# A nanobody against a Myxococcota four-helix bundle

The starting design was a 113-residue nanobody that lay across the helices of its target, a four-helix bundle protein from Myxococcota. Every structure and outcome described here was computed, and none has been tested in the laboratory.

Target sequence: MFGFRKLDVYKCAVQALPLAYGLADRADSEMKRQLKRAVLSISLNVAEGTGRRGDDQRQFYRIARGSALECAAVLDAIVALGDVEQEETSALEELLMRIVAMLTKMSAG

Starting nanobody: DVQLQASGGGSVQAGGSLRLSCVASQNLNDFHELGWYRQVPGSQRERVALIIGDLISIAGSVEGRFTISRDNAKNSIYLQMNNLKPEDSAVYYCRAQTKYLYWGQGTQVTVSS

Folding the sequences together gives this model.
Amino acid sequence: MFGFRKLDVYKCAVQALPLAYGLADRADSEMKRQLKRAVLSISLNVAEGTGRRGDDQRQFYRIARGSALECAAVLDAIVALGDVEQEETSALEELLMRIVAMLTKMSAG
Amino acid sequence: DVQLQASGGGSVQAGGSLRLSCVASQNLNDFHELGWYRQVPGSQRERVALIIGDLISIAGSVEGRFTISRDNAKNSIYLQMNNLKPEDSAVYYCRAQTKYLYWGQGTQVTVSS
């Protein structure tokens, strides 16, 4: 088993995918592309980080954290544009907040 | 056309237990998120417990007292509520999400001091 599969942050990032893709399909084509790119980037950069060491590893975790923040920002845009209701984003936002918290700790130093 | 039917609410004294049930009109594997929210009059609905894929999320206020579970054969999710407190009194709603969000009708839980 790949070691990154044991990480809680990776599990959260993978579970964020179906929630994000479902909401993205209700948005215009640009918001859809932005949300799908950002949410996939979280799990990919976490996995990449586990193959790195030291400051290089922490930098990939910072990139993953940035992607999680980007997802939250795109969700705000999709809600502001009227494509989904705020309460429809709540489960995805819960996962994103957990991801950001974990990656903040993992990228410290 | 997803329908969710919640049941199991009632009145109980503090320290008691209740088990809520929610039956979905279709296979639970069709949903990306399943869970329970609650609402006190005048407040927004708040998360109680969610199943998101293989992950479980429990609100801190009920951690250690409430447990969420599912039975795929019965298309049902459950909320086991132990050591109930007056603060747990609320209308409890089950919800499920595909790309759209679905709510059940609420079931009242009343906890007497």

Residues are numbered sequentially along each chain, not by an antibody scheme. In CDR1, H32 rested on target P18 and L19, and E33 on target A91. CDR2 placed L50 against target A91, I52 against target L95, and L55 against target K11, C12 and Q15.

In CDR3, R95 hydrogen-bonded to target S90, and Q97 to the backbone of target E88. K99 lay along target G22 and R26, with a backbone hydrogen bond to the arginine, which Y100 also touched. L101 covered target E87 and E88. From the framework, Y37 hydrogen-bonded to target S90, and R47 formed a salt bridge with target E94.

Each round made one or two swaps in the reference, the best design up to that point.

## CDR2 and the surface around target L95

In round 1, S57F gave a far better predicted binder and became the reference. The serine had only grazed target E94 and R98, whereas the phenylalanine settled onto target L95 and R98, and binder I52 gained a contact with target L19. The likely benefit was a nonpolar side chain long enough to cover the leucine and the hydrocarbon stem of the arginine.

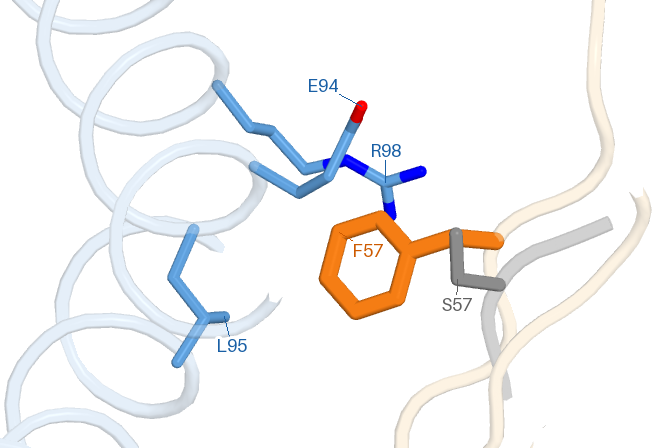
S57F beside target E94, L95 and R98, with the old side chain in gray, the new one in orange and target residues in blue. The close-ups each come from a single predicted structure, whose polar contacts are dashed; some don't hold up in repeat predictions, and the text doesn't count them.

Round 2 brought L55I+T98S, which ranked higher and was carried forward. At position 55, isoleucine kept target C12 and Q15 but traded K11 for L95, plausibly a better partner for a nonpolar side chain. Neither residue at binder position 98 had a steady contact, and K99 lost its touch on target G22. The contacts pointed toward position 55, but the swaps were not tested separately.

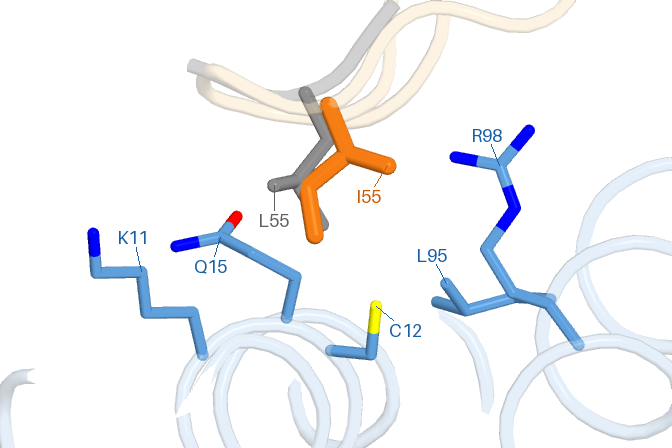
L55I among target K11, C12, Q15, L95 and R98.

## CDR3 and CDR2 along target E87 to R98

With R95W+K99D, round 3 scored far below the reference. Binder R95 had hydrogen-bonded to target S90 and the backbone of E87, while K99 had lain against target D25 and R26. The variant could not be placed reliably, so there were no new contacts to read. Tryptophan may have been unable to replace the arginine's bonds, or aspartate may have been repelled by target D25.

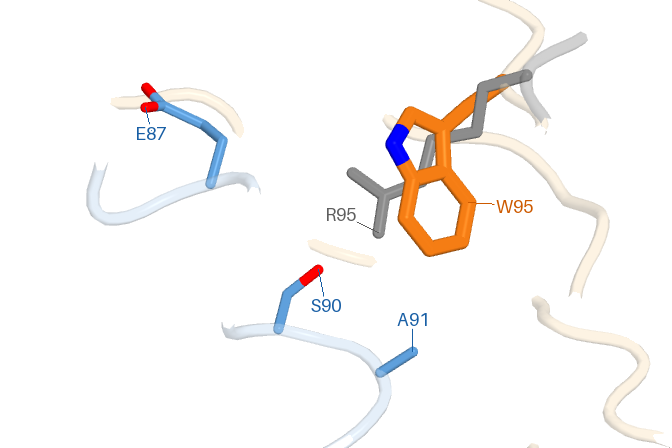
R95W near target E87, S90 and A91.

F57E+S98G, in round 4, was predicted to bind far more weakly, and its position on the target was uncertain. F57 had covered target E94, L95 and R98, so glutamate would have put a charge beside a leucine and another acid. Binder S98 had no lasting contact to lose, though glycine could have loosened CDR3.

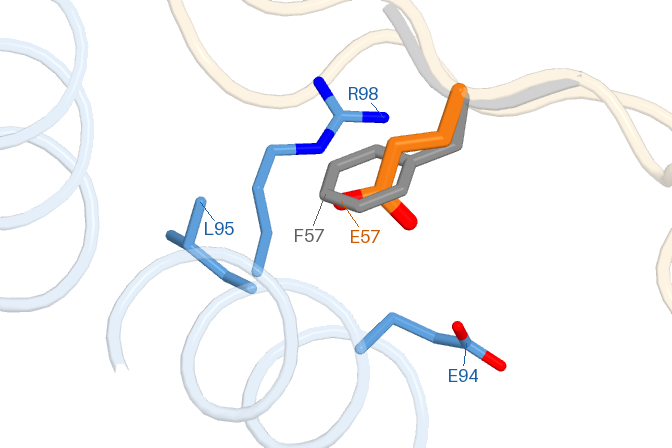
F57E laid onto the reference pose, with target E94, L95 and R98.

Round 5 combined I52L+Y100E and ranked far lower. I52 had sat among target L19, A91 and L95, and Y100 against target R26, but the variant found no dependable pose. Different branching may have spoiled the nonpolar fit, or the tyrosine ring may have been missed. Offering the target arginine an opposite charge was not enough to save this pair.

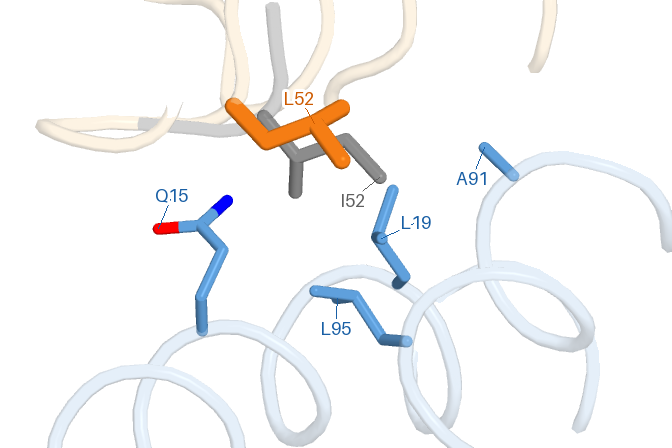
I52L among target Q15, L19, A91 and L95.

In round 6, L50N+Q97L scored about level with the reference and was not kept. Position 50 exchanged contact with target A91 for a hydrogen bond to target E94. Position 97 gave up its bond to the backbone of target E88 and only brushed target L19, E88 and A91. Either both swaps were mild, or a gain offset a loss.

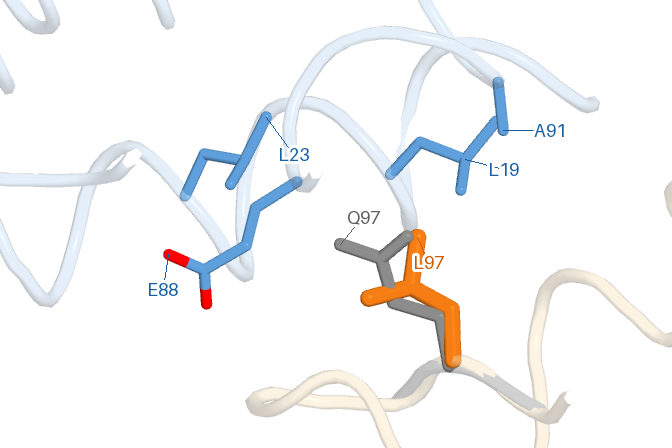
Q97L near target L19, L23, E88 and A91.

L50F+L101F made round 7 a far poorer predicted binder, with no trustworthy placement. The leucines had rested on target A91 and on target E87 and E88, respectively. An aromatic ring may have been too bulky at either site.

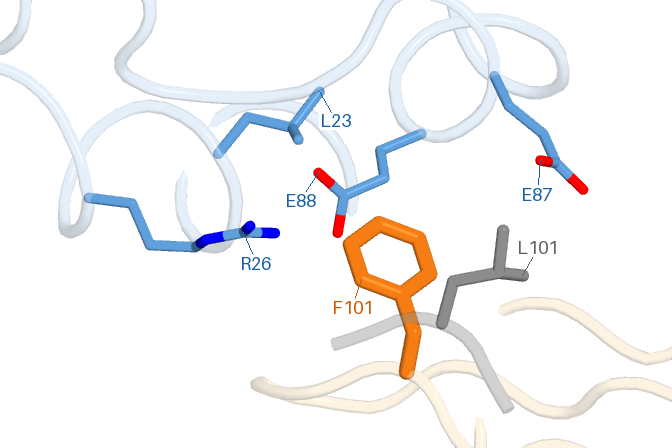
L101F beside target L23, R26, E87 and E88.

## CDR1 and CDR2 across the helices

Round 8, E33K+F57H, ranked far below the reference and left the pose unresolved. E33 had touched target A91, and F57 had spanned target E94, L95 and R98. The charge reversal, the smaller and more polar ring, or both could have been responsible.

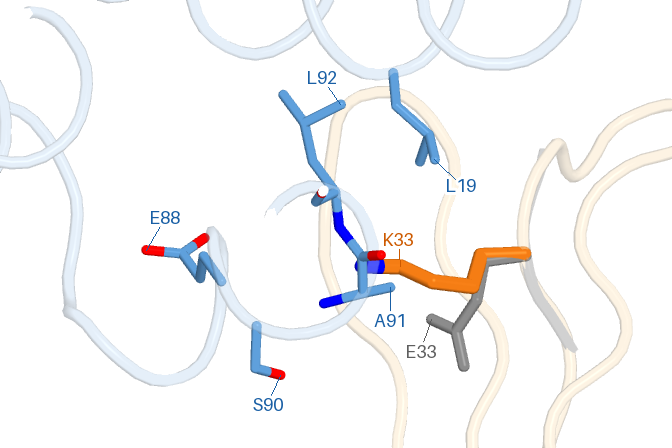
E33K laid onto the reference pose, with target L19, E88, S90, A91 and L92.

G53A, alone in round 9, was predicted to bind far more weakly. The glycine had only skimmed target Q15, yet the alanine variant had no reliable pose. So slight a contact did not explain the loss. Perhaps the CDR2 turn needed a backbone shape that glycine adopts easily, or had no room for a methyl group.

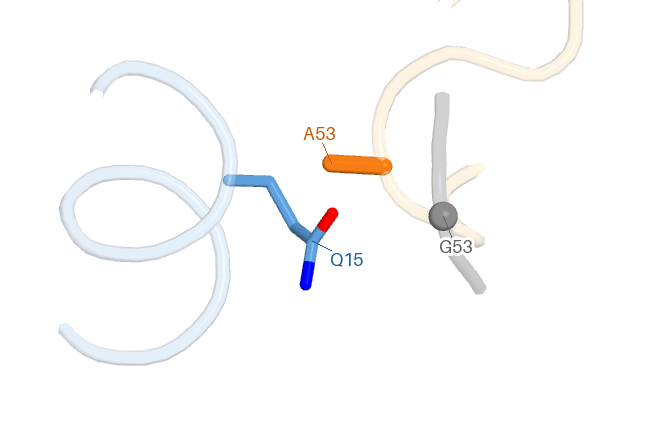
G53A laid onto the reference pose, next to target Q15.

Round 10 tried F57L, which ranked about the same, so phenylalanine stayed. Leucine held on to target R98 but not E94 or L95, and binder I52 lost target A91. Evidently position 57 did not need an aromatic ring, and a sparser set of contacts did not have to mean a poorer design.

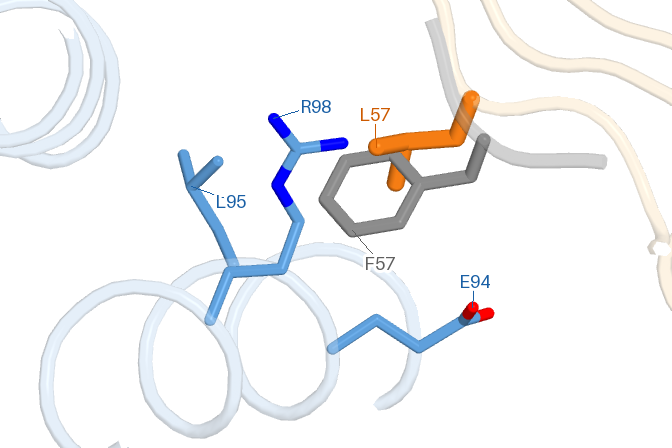
F57L against target E94, L95 and R98.

In round 11, L50Y+G53K scored far below the reference and could not be positioned with confidence. Tyrosine added bulk where leucine had met target A91, and lysine replaced the glycine near target Q15. Given round 9, losing the glycine could have been enough by itself.

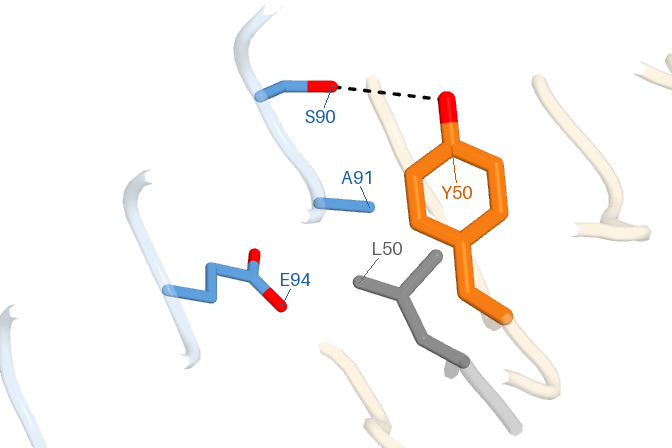
L50Y near target S90, A91 and E94.

## Around target P18, R26 and R98

H32Y, in round 12, was a far poorer predicted binder. Tyrosine sat on target P18 and L19 just as histidine had, so the contacts offered no explanation.

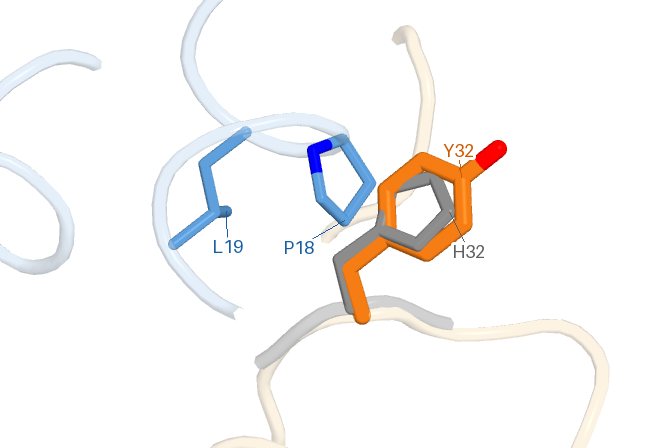
H32Y against target P18 and L19.

Round 13 paired I56N+F57E and ranked far lower, without a settled pose. I56 had made only glancing contact with target R98, while F57 had covered target E94, L95 and R98. As in round 4, a charge on that patch was a reasonable suspect, though asparagine could also have disturbed CDR2.

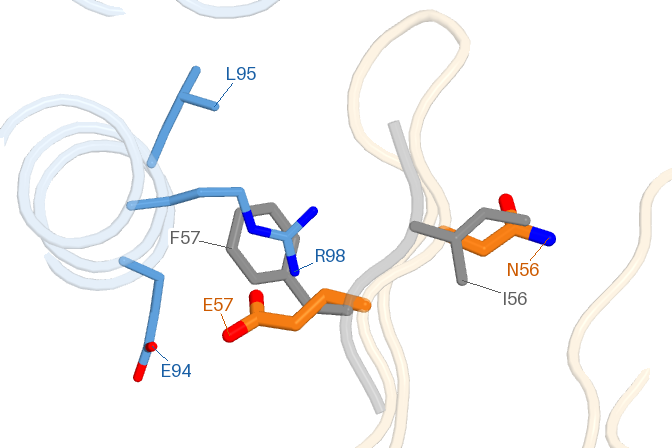
I56N+F57E laid onto the reference pose, with target E94, L95 and R98.

The H32R variant of round 14 was predicted to bind far more weakly. Histidine had rested on target P18 and L19, but with arginine no convincing placement emerged. A long, charged side chain was presumably a poor match for that small nonpolar surface.

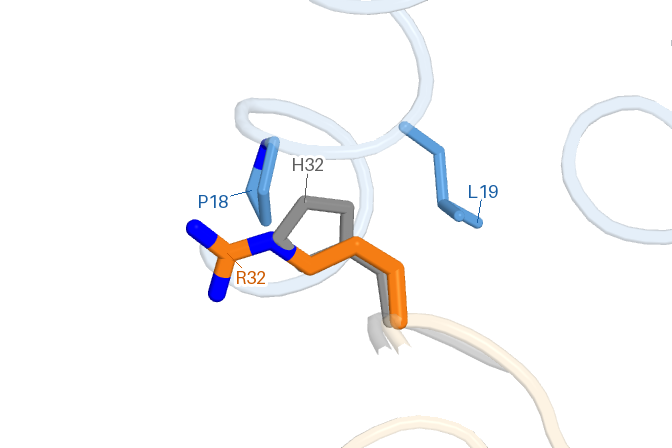
H32R beside target P18 and L19.

Q97H+Y100K scored far below the reference in round 15, and its pose was uncertain. Q97 had bonded to the backbone of target E88, and Y100 had leaned on target R26. Lysine might have been repelled by that arginine, but a poor fit of the histidine could not be excluded.

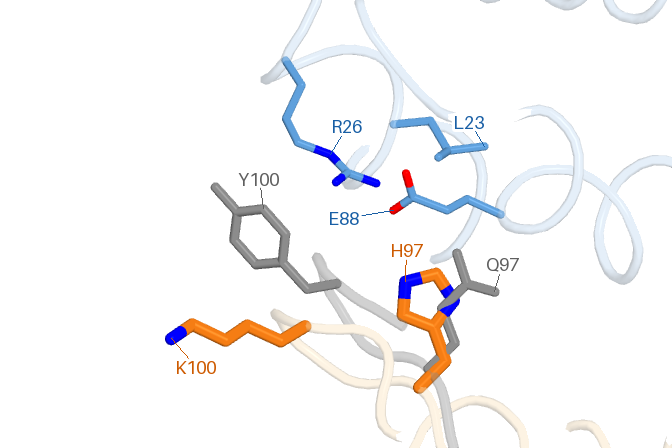
Q97H+Y100K near target L23, R26 and E88.

Round 16, H32Y+F57E, gave a far poorer predicted binder that could not be placed securely. It altered both the residue on target P18 and L19 and the one on target E94, L95 and R98. Since H32Y was already damaging alone, this said little more about the glutamate.

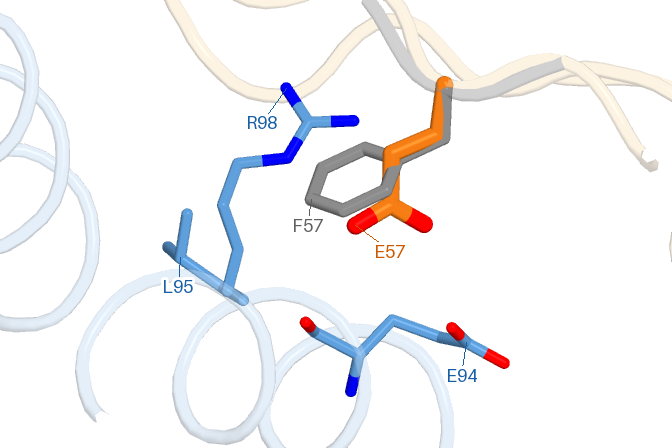
F57E laid onto the reference pose, beside target E94, L95 and R98.

In round 17, H32Q ranked far lower. Glutamine still touched target P18 and L19, so again the contacts did not account for the drop. With tyrosine, arginine and glutamine each faring badly, the site seemed to favor the particular size and shape of histidine's ring.

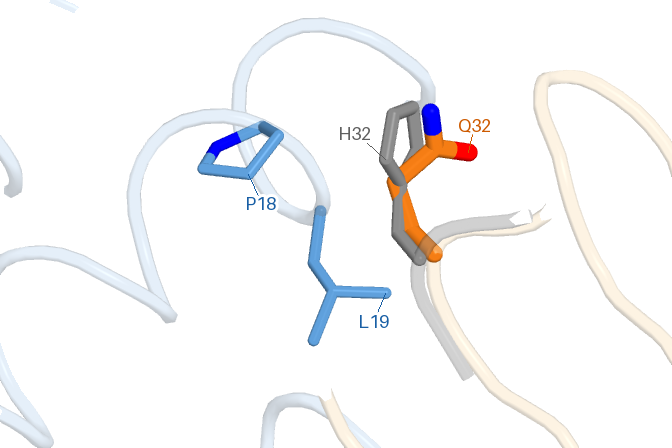
H32Q against target P18 and L19.

## The CDR2 face

F57M, in round 18, was predicted to bind more tightly and became the reference. Methionine met the same target residues as phenylalanine, E94, L95 and R98, and binder E33 gained a contact with target L19. A flexible nonpolar chain may have followed this surface more closely than a rigid ring or a branched leucine.

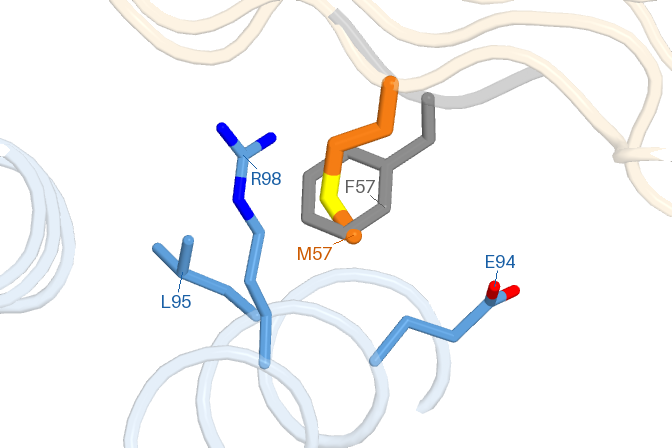
F57M against target E94, L95 and R98.

Round 19 introduced L50T+I55V, which scored above that reference and was kept. Threonine made no steady contact where leucine had touched target A91. Valine met target K11, C12 and Q15, as isoleucine by then did. Binder E33 lost target L19, and I52 lost target A91, so the contacts did not explain the gain. Smaller side chains may have eased the seating of CDR2, but neither swap could be credited alone.

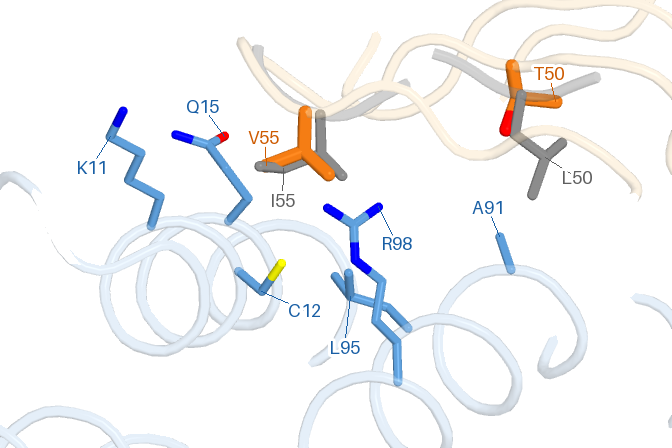
L50T+I55V with target K11, C12, Q15, A91, L95 and R98.

## The interface as a whole

The best design came from round 19 and ranked far higher than the start, with a confidently predicted interface. Its net swaps were L50T+L55V+S57M+T98S.

Final nanobody: DVQLQASGGGSVQAGGSLRLSCVASQNLNDFHELGWYRQVPGSQRERVATIIGDVIMIAGSVEGRFTISRDNAKNSIYLQMNNLKPEDSAVYYCRAQSKYLYWGQGTQVTVSS

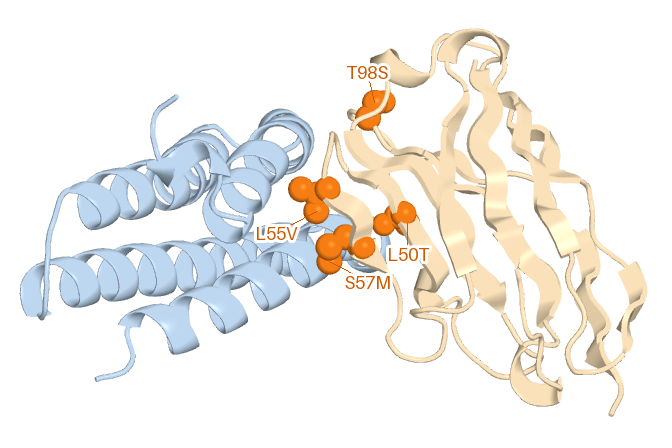
The final complex, with the target in pale blue, the binder in pale orange and side chains that differ from the start as orange spheres.

The predictions favored, most clearly, a sizeable nonpolar side chain at binder position 57, facing target E94, L95 and R98. Methionine did best, phenylalanine and leucine came next, and serine was far behind. They also favored H32 on target P18 and L19, and glycine at 53, since every replacement of either did much worse. Compact residues at 50 and 55 were favored as a pair, alongside I52 on target Q15, L19 and L95.

The rest of the modelled interface was carried by R95 and Q97 hydrogen-bonding to target S90 and the E88 backbone, K99 and Y100 around target R26, L101 on target E87 and E88, and E33 on target A91. R47 kept its salt bridge to target E94, while W103 and the I56 backbone hydrogen-bonded to target E87 and R98, respectively. None of these positions was swapped alone, so their needs were less certain, and Q97 proved replaceable in one pairing.

On the weaker evidence of paired swaps, the predictions argued against glutamate or histidine at 57, aromatic bulk at 50, 95 or 101, reversed charges at 33 or 99, and a charged residue in place of Y100.